Design review: a minibinder against an IclR-type helix-turn-helix protein

This site asks a binder to cover a largely hydrophobic, helical surface while accommodating the charged side chains scattered along it. The target is an HTH iclR-type domain-containing protein from Pseudomonadota, possibly a single domain of it, and the binder is a 70-residue, three-helix minibinder. All structures and binding outcomes here are computed, not measured.

Target sequence: MSKTIINASAKTLQVLDVLGRNFAGGFSNGELAKATGLSASQVTRHVATLEARGFAERVPDTDRIRMSHRMAQVAVQLLNSLDNAAARAEESKQRLTRT

Starting binder: SDEDEEEFMYLLAVLKAAIHIAKARKKKAGGKRRKRIKKILRLIRKIVKKVLKKFGAEPLNDFMDNILDN

Folding the sequences together gives this model.
Amino acid sequence: MSKTIINASAKTLQVLDVLGRNFAGGFSNGELAKATGLSASQVTRHVATLEARGFAERVPDTDRIRMSHRMAQVAVQLLNSLDNAAARAEESKQRLTRT
Amino acid sequence: SDEDEEEFMYLLAVLKAAIHIAKARKKKAGGKRRKRIKKILRLIRKIVKKVLKKFGAEPLNDFMDNILDN
Repeated sequence: MSKTIINASAKTLQVLDVLGRNFAGGFSNGELAKATGLSASQVTRHVATLEARGFAERVPDTDRIRMSHRMAQVAVQLLNSLDNAAARAEESKQRLTRT
Repeated sequence: SDEDEEEFMYLLAVLKAAIHIAKARKKKAGGKRRKRIKKILRLIRKIVKKVLKKFGAEPLNDFMDNILDN
């Protein structure tokens, strides 16, 4: 992956990171611009990218943008998987440290 | 390739969402549950580092560390 692609992806990911801070309420374009330091036009482009990929969505009856419900569900599934892995690792550690 | 970029974006997006959800759960948790969530966040940090290395994006690593630590 080229350094140019990494930089472009970083700005889109920066917008997504801000969206994750308040999933339920979402953010306006202006709030995203302020939080990221990007211009309003840059935010519009990055939000369009996120929407096209299914990572972000509009809050119904508002102009606010939030992380998509589908994305949040996948993240919860990942957390459940990691929770199970942490439980198994702790169990194995306890067995190995017994005399 | 375009497929590698899509995979990179998807993996980081899911990991970022998971970090924010876990941090919110940690703020409401105490005791053993809070400790467990801290362990989960450390696991996510390791996965993020592996993803960044796989796609040659290690310059983002310090940014991700700040998110996990705050």

The starting binder, which is the first lead, lays helix 1 across target L13, F55, M71 and L79, with binder H20 hydrogen-bonded to target D17. Helix 2 meets target L82 and D83, the following loop covers target I6, and helix 3 reaches target D17. Each design is made from the current lead.

After I21->V/K39->L/P59->E, the binder is predicted to show a large gain in affinity over the start. Binder V21 keeps the contact with target L79, L39 grazes target A86 where lysine grazed E90, and E59 reaches target I6, which proline did not. Binder E5 also gains a salt bridge to target R53. No single mutation can be credited, and all three carry forward.

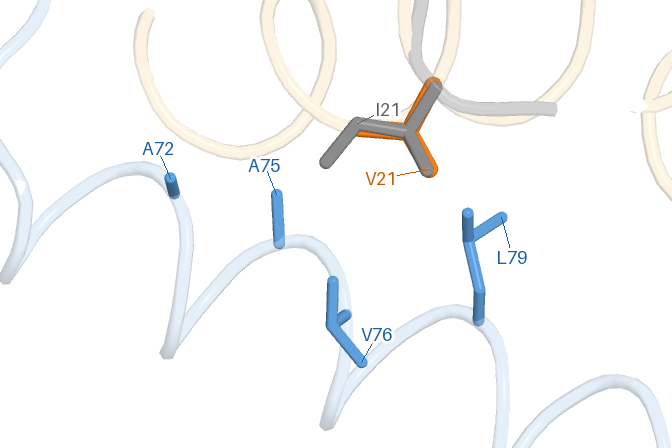
Binder I21->V near target A75, V76 and L79, with the old side chain gray, the new one orange and the target's residues blue. Each close-up shows one of several predicted models, with close polar atoms joined by dashes; some don't hold up in repeat predictions, and the text doesn't count them.

After K16->A/L60->I/I67->T, the model suggests that the binder likely binds tighter. Binder position 16 gives up target L13 and its salt bridge to target D17, while I60 and T67 keep their predecessors' partners. Binder M64 now rests against target L13. These contacts do not readily explain the gain, but this design becomes the current lead.

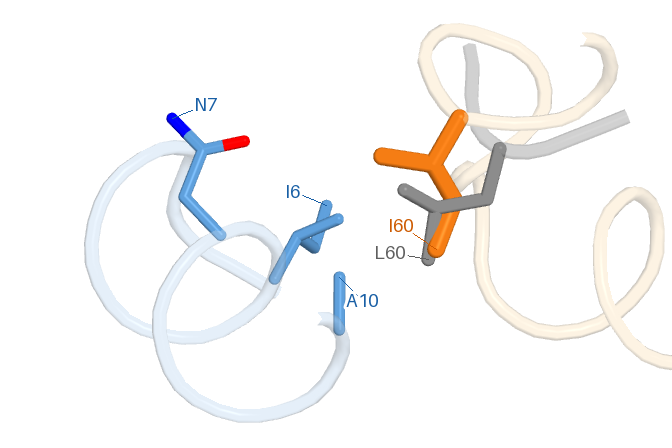
Binder L60->I beside target I6, N7 and A10.

Here R36->V/T67->Y/L68->Y sharply lowers predicted binding. Binder V36 cannot make arginine's salt bridge and backbone hydrogen bond to target D83, and it no longer reaches target A86 or A87. Binder Y67 adds a hydrogen bond to the backbone of target L13, while Y68 finds no lasting partner. Losing the arginine is a plausible cause, and the current lead stands.

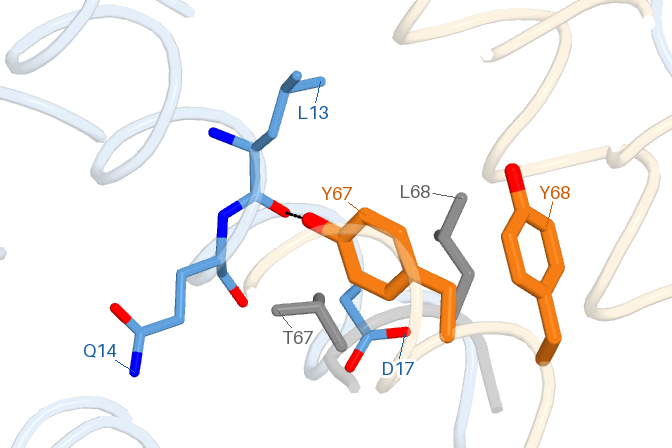
Binder T67->Y/L68->Y with target L13, Q14 and D17.

For D4->I/H20->Y/E59->S, the computed binding call is much weaker than for the current lead, which stays. The binder cannot be placed reliably, so its new contacts are unknown. Binder D4 was peripheral and E59 lay against target I6, but H20 hydrogen-bonded to target D17 amid target G20, R21 and F23. The longer tyrosine may be unable to reproduce that geometry.

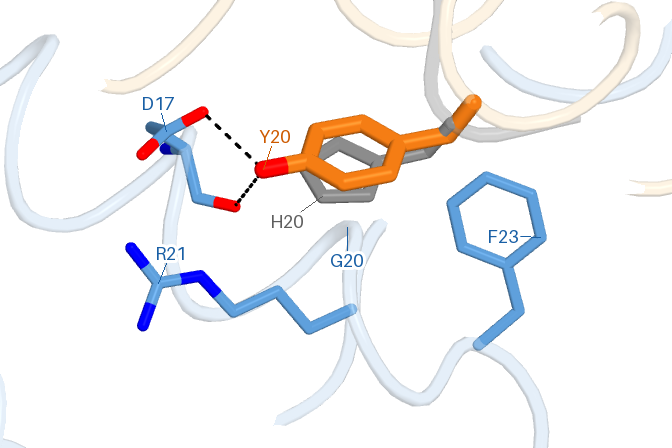
Binder H20->Y among target D17, G20, R21 and F23.

After M9->Y/E59->G/M64->R, the binder is expected to show a large loss in affinity relative to the current lead. Binder Y9 hydrogen-bonds to target S9 and reaches target F55, but drops methionine's contact with T12. Binder G59 leaves target I6, and R64 leaves target L13. The new hydrogen bond apparently cannot repay the lost nonpolar contact, and the design is dropped.

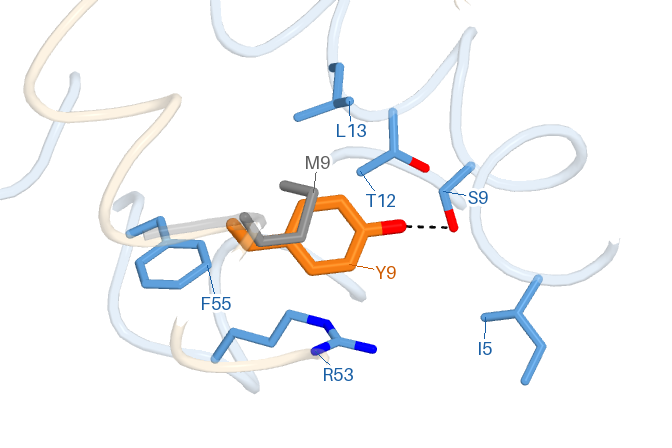
Binder M9->Y with target S9, T12, L13, R53 and F55.

After D2->P/A17->P/V21->I, the binder likely binds far more loosely, according to the prediction. Binder position 2 stays off the interface, P17 trades target M71 for A75, and I21 keeps target L79 but loses F23 and V76. Proline lacks the backbone NH that a helix needs, so distortion at binder position 17 is a reasonable suspect. None of these mutations is kept.

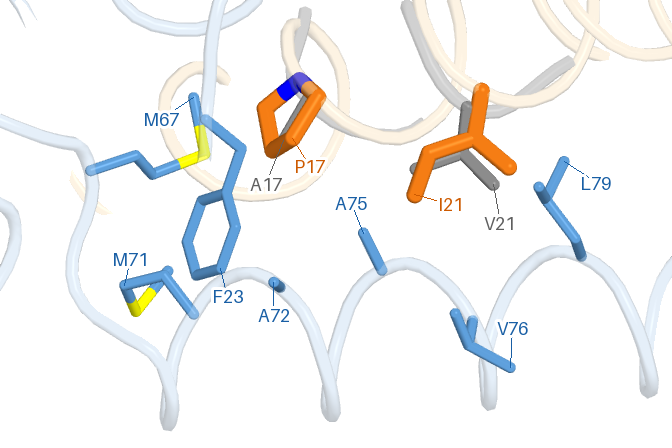
Binder V21->I/A17->P facing target F23, M67, M71, A75 and L79.

Here A57->Y lowers modelled binding. The tyrosine keeps target I6 and adds A10, but binder I60 loses its hold on target I6, and binder A17 parts from target M71. Despite some new contacts elsewhere, a ring in this loop seems to displace its neighbours, so alanine stays.

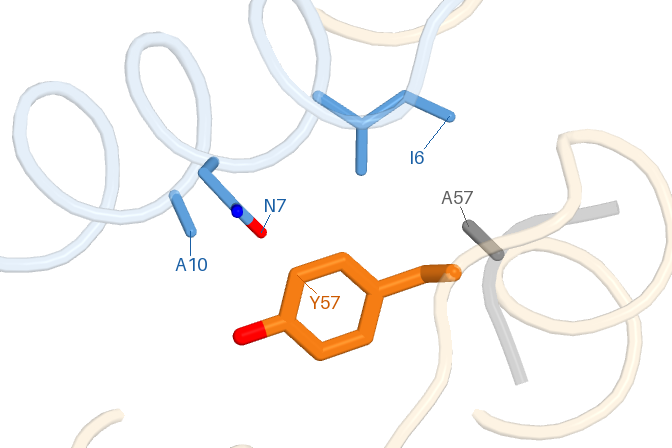
Binder A57->Y next to target I6, N7 and A10.

For E6->V/V21->Y/M64->W, the predicted call is greatly weakened binding, and the current lead holds. Binder V6 only brushes target R53, as glutamate did. Binder Y21 exchanges valine's partners, target F23, V76 and L79, for A72 and A75, and W64 only skims target L13. The large rings may fit poorly where smaller or more flexible side chains sat.

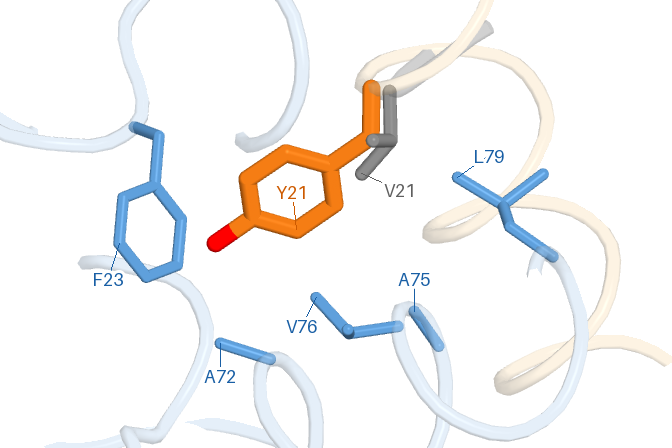
Binder V21->Y with target F23, A72, A75, V76 and L79.

After V21->I/T67->I, the binder is predicted to show a gain in affinity over the current lead. Both mutations restore starting residues and carry forward. Binder I21 meets target F23 and L79 but not V76, and I67 lies against target D17 as threonine did. Binder F63 shifts from target A10 to L13. Extra nonpolar surface may help, although the contacts offer no clear explanation.

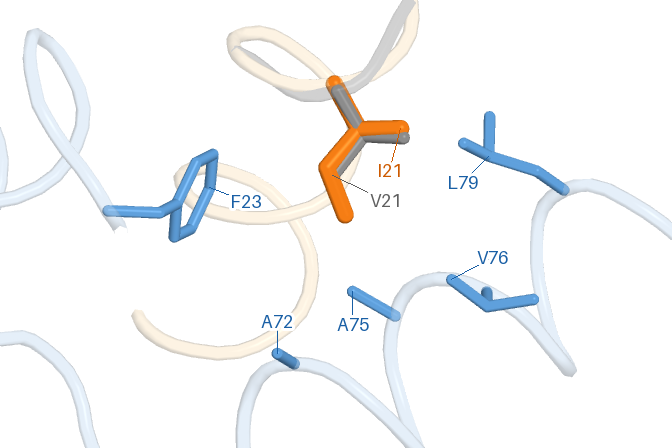
Binder V21->I near target F23, V76 and L79.

After I60->L, the binder likely binds about as before in the model. Binder I60 now only grazes target I6, A10 and L13, whereas leucine sits more firmly on I6. Meanwhile, binder E5 loses its salt bridge to target R53. The loop appears to accept either isomer, and the current lead keeps isoleucine.

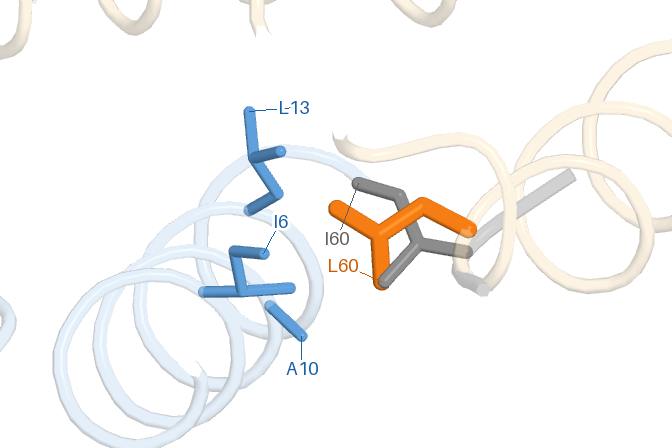
Binder I60->L alongside target I6, A10 and L13.

Here F8->M/A57->L/F63->Y greatly lowers computed binding. Binder M8 retains target M1 but loses S9, and L57 reaches only target I6, as alanine did. Binder Y63 loosens phenylalanine's contact with target L13 and Q14, perhaps because the added hydroxyl is awkward to bury. The cost cannot be divided among the mutations, and all are discarded.

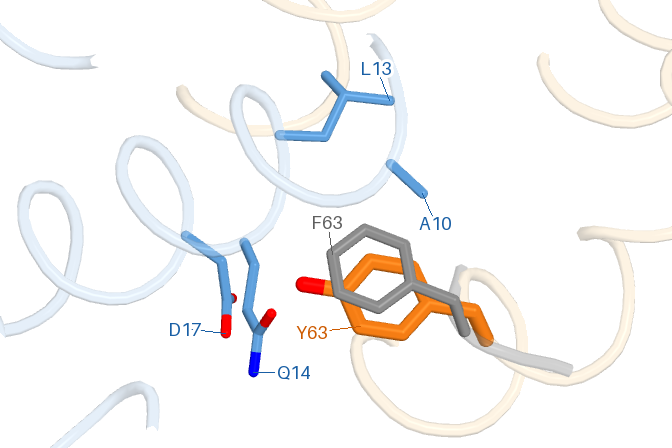
Binder F63->Y with target A10, L13, Q14 and D17.

For E5->F/F8->V/M9->F, the modelled binding call is far weaker than for the current lead. Binder F5 moves from target I5 to M1 and S9 and cannot pair with target R53, though binder E6 takes up that salt bridge. Binder V8 loses target M1 and S9, while F9 adds target F55. The gap at binder position 8 may outweigh the added aromatic contact. The design is set aside.

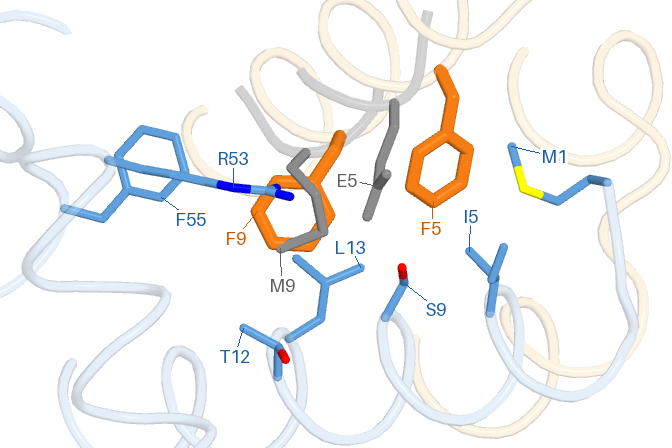
Binder M9->F/E5->F against target M1, I5, S9, R53 and F55.

After E6->W/V14->F, the binder is expected to show a large loss in affinity, leaving the current lead in place. Both side chains gain contact: binder W6 lies on target R53, and F14 adds target F55 to M71 and V74. However, binder E5 loses its salt bridge and binder A13 loses target M71, suggesting that the extra bulk unseats helix 1.

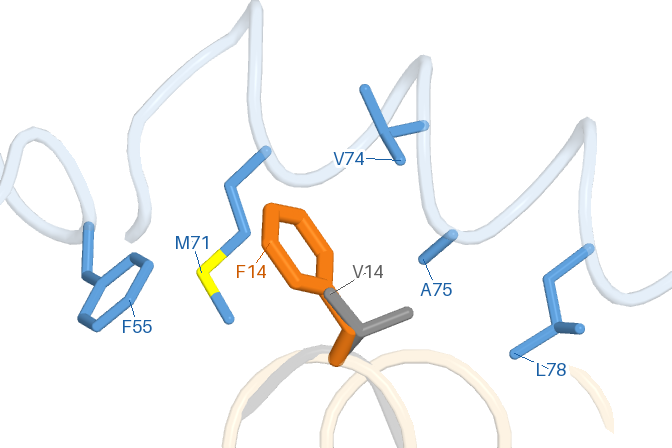
Binder V14->F among target F55, M71, V74 and L78.

After K49->R/E59->P/I60->L, the prediction is that the binder likely binds much as before. Binder position 49 remains off the interface, P59 gives up target I6, and L60 settles onto target I6 and A10. The loop changes may offset each other, and binder E59 looks dispensable in this setting. The current lead is unchanged.

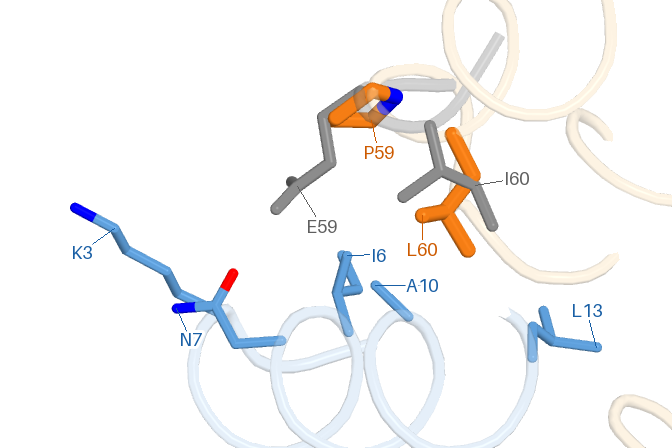
Binder I60->L/E59->P near target K3, I6, N7 and A10.

Here F8->W/L12->K steeply lowers predicted binding. Binder W8 loses phenylalanine's contacts with target M1 and S9. Binder K12 still meets target L13, but brings a charge beside a hydrophobic side chain, which is probably costly. Binder E5 also releases target I5 and R53, and H20 loses its hydrogen bond to the target D17 backbone. Neither mutation is retained.

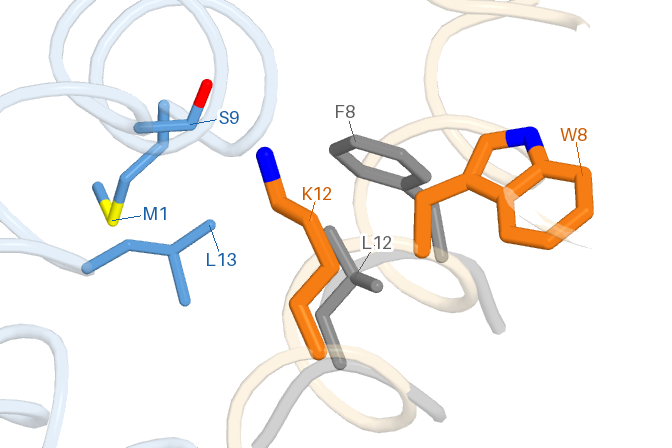
Binder L12->K/F8->W with target M1, S9 and L13.

For R36->K, the computed call is weakened binding relative to the current lead. Lysine preserves the salt bridge to target D83 but loses arginine's contact with target A86 and A87. Charge alone therefore seems insufficient, probably because the broad guanidinium group also covers surface that lysine cannot. Arginine stays.

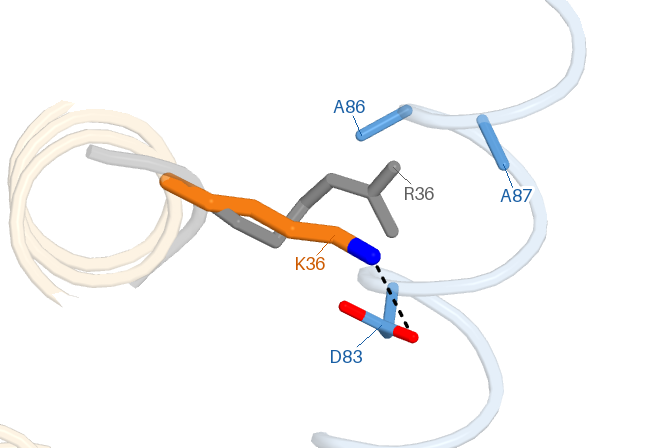
Binder R36->K opposite target D83, A86 and A87.

After A13->Y/A57->W, the binder is predicted to show a loss in affinity relative to the current lead. Binder Y13 keeps target F55 and adds T12, L13 and L16, but leaves M71. Binder W57 adds target M1 to I6, while binder F8 loses target M1 and E5 loses its salt bridge. The rings seem to gain contacts at their neighbours' expense, and both alanines remain.

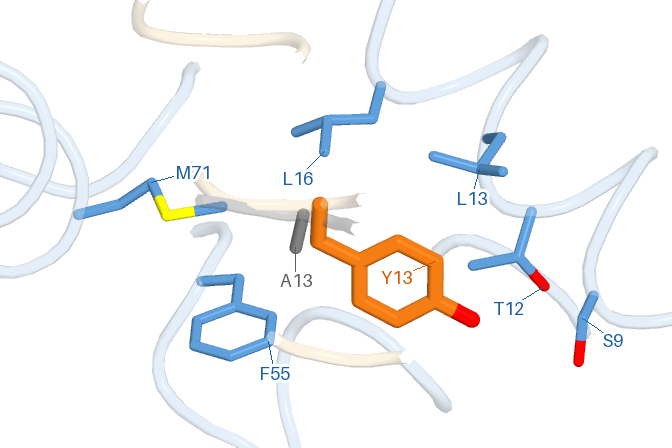
Binder A13->Y amid target T12, L13, L16, F55 and M71.

After A16->I, the binder likely binds tighter, as modelled. Alanine had no stable partner, whereas isoleucine lies against target L13 and D17. Binder H20 also gains contact with target R21 and a hydrogen bond to the target G20 backbone. Isoleucine plausibly fills the space the starting lysine occupied without burying a charge. This design becomes the current lead.

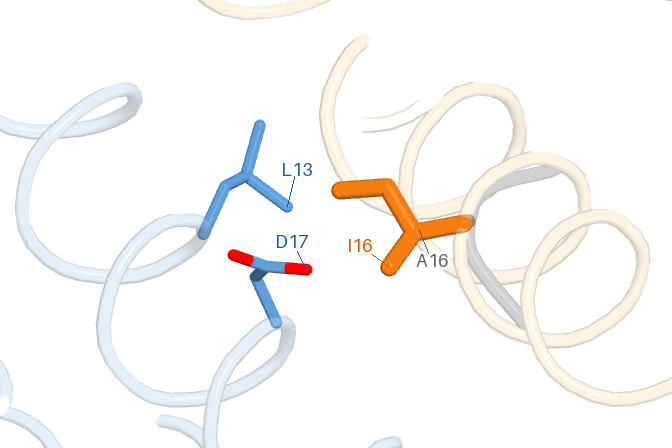
Binder A16->I beside target L13 and D17.

Here A17->L lowers predicted binding. Leucine keeps target M67 and M71 and adds F23, A72 and A75. Yet binder H20 loses its hydrogen bond to target G20, binder F55 its backbone hydrogen bond to target M1, and binder M9 its contact with target R53. The larger side chain may wedge helix 1 outward, so alanine is kept.

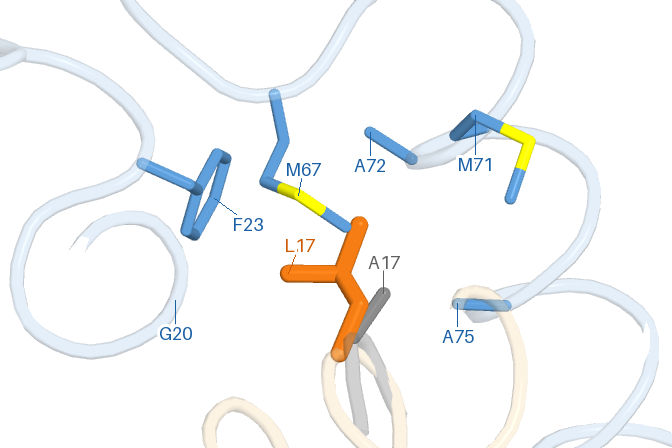
Binder A17->L with target F23, M67, M71, A72 and A75.

The best design overall is the one that introduces A16->I. It differs from the start by K16->I/K39->L/P59->E/L60->I and is predicted to bind far better, with a confidently modelled interface.

Final binder: SDEDEEEFMYLLAVLIAAIHIAKARKKKAGGKRRKRIKLILRLIRKIVKKVLKKFGAEEINDFMDNILDN

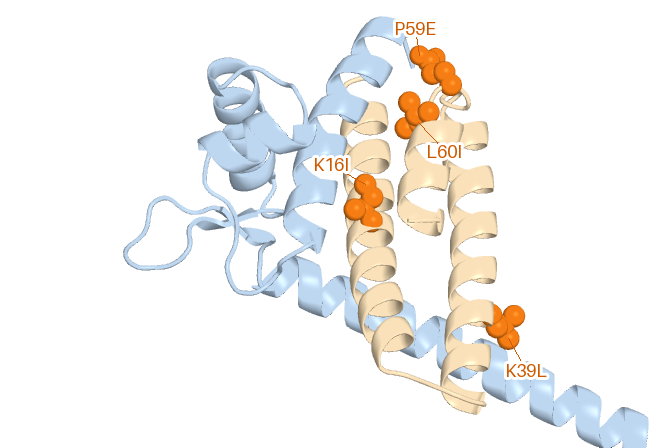
The final complex, with the target pale blue, the binder pale orange and the side chains that differ from the start as orange spheres.

The predictions favor a closely fitted, mostly nonpolar face on helix 1. Binder F8, M9, L12 and I16 cover the target stretch from M1 to D17, with isoleucine preferred over alanine at position 16. The small binder residues A13, V14 and A17 sit against target M71, and an aliphatic side chain at binder position 21 meets target F23 and L79. Binder I40, I44 and I47 cover target L82, though they remain untested, and binder F63 lies on target L13 and Q14. Around this core, the favored design pairs binder E5 with target R53, binder H20 with target D17, and binder R36 with target D83, where arginine outperforms lysine. In the binder's loop, position 57 does best as alanine, while position 60 accepts leucine or isoleucine.

The predictions argue most directly against extra bulk at binder positions 17 and 57. Designs with several mutations also caution, less specifically, against rings at binder positions 13, 14 and 21, proline in the middle of helix 1, charge at position 12, and replacing F8 or H20. On this target, they favor a larger side chain where it fills open space and leaves the neighbouring contacts intact.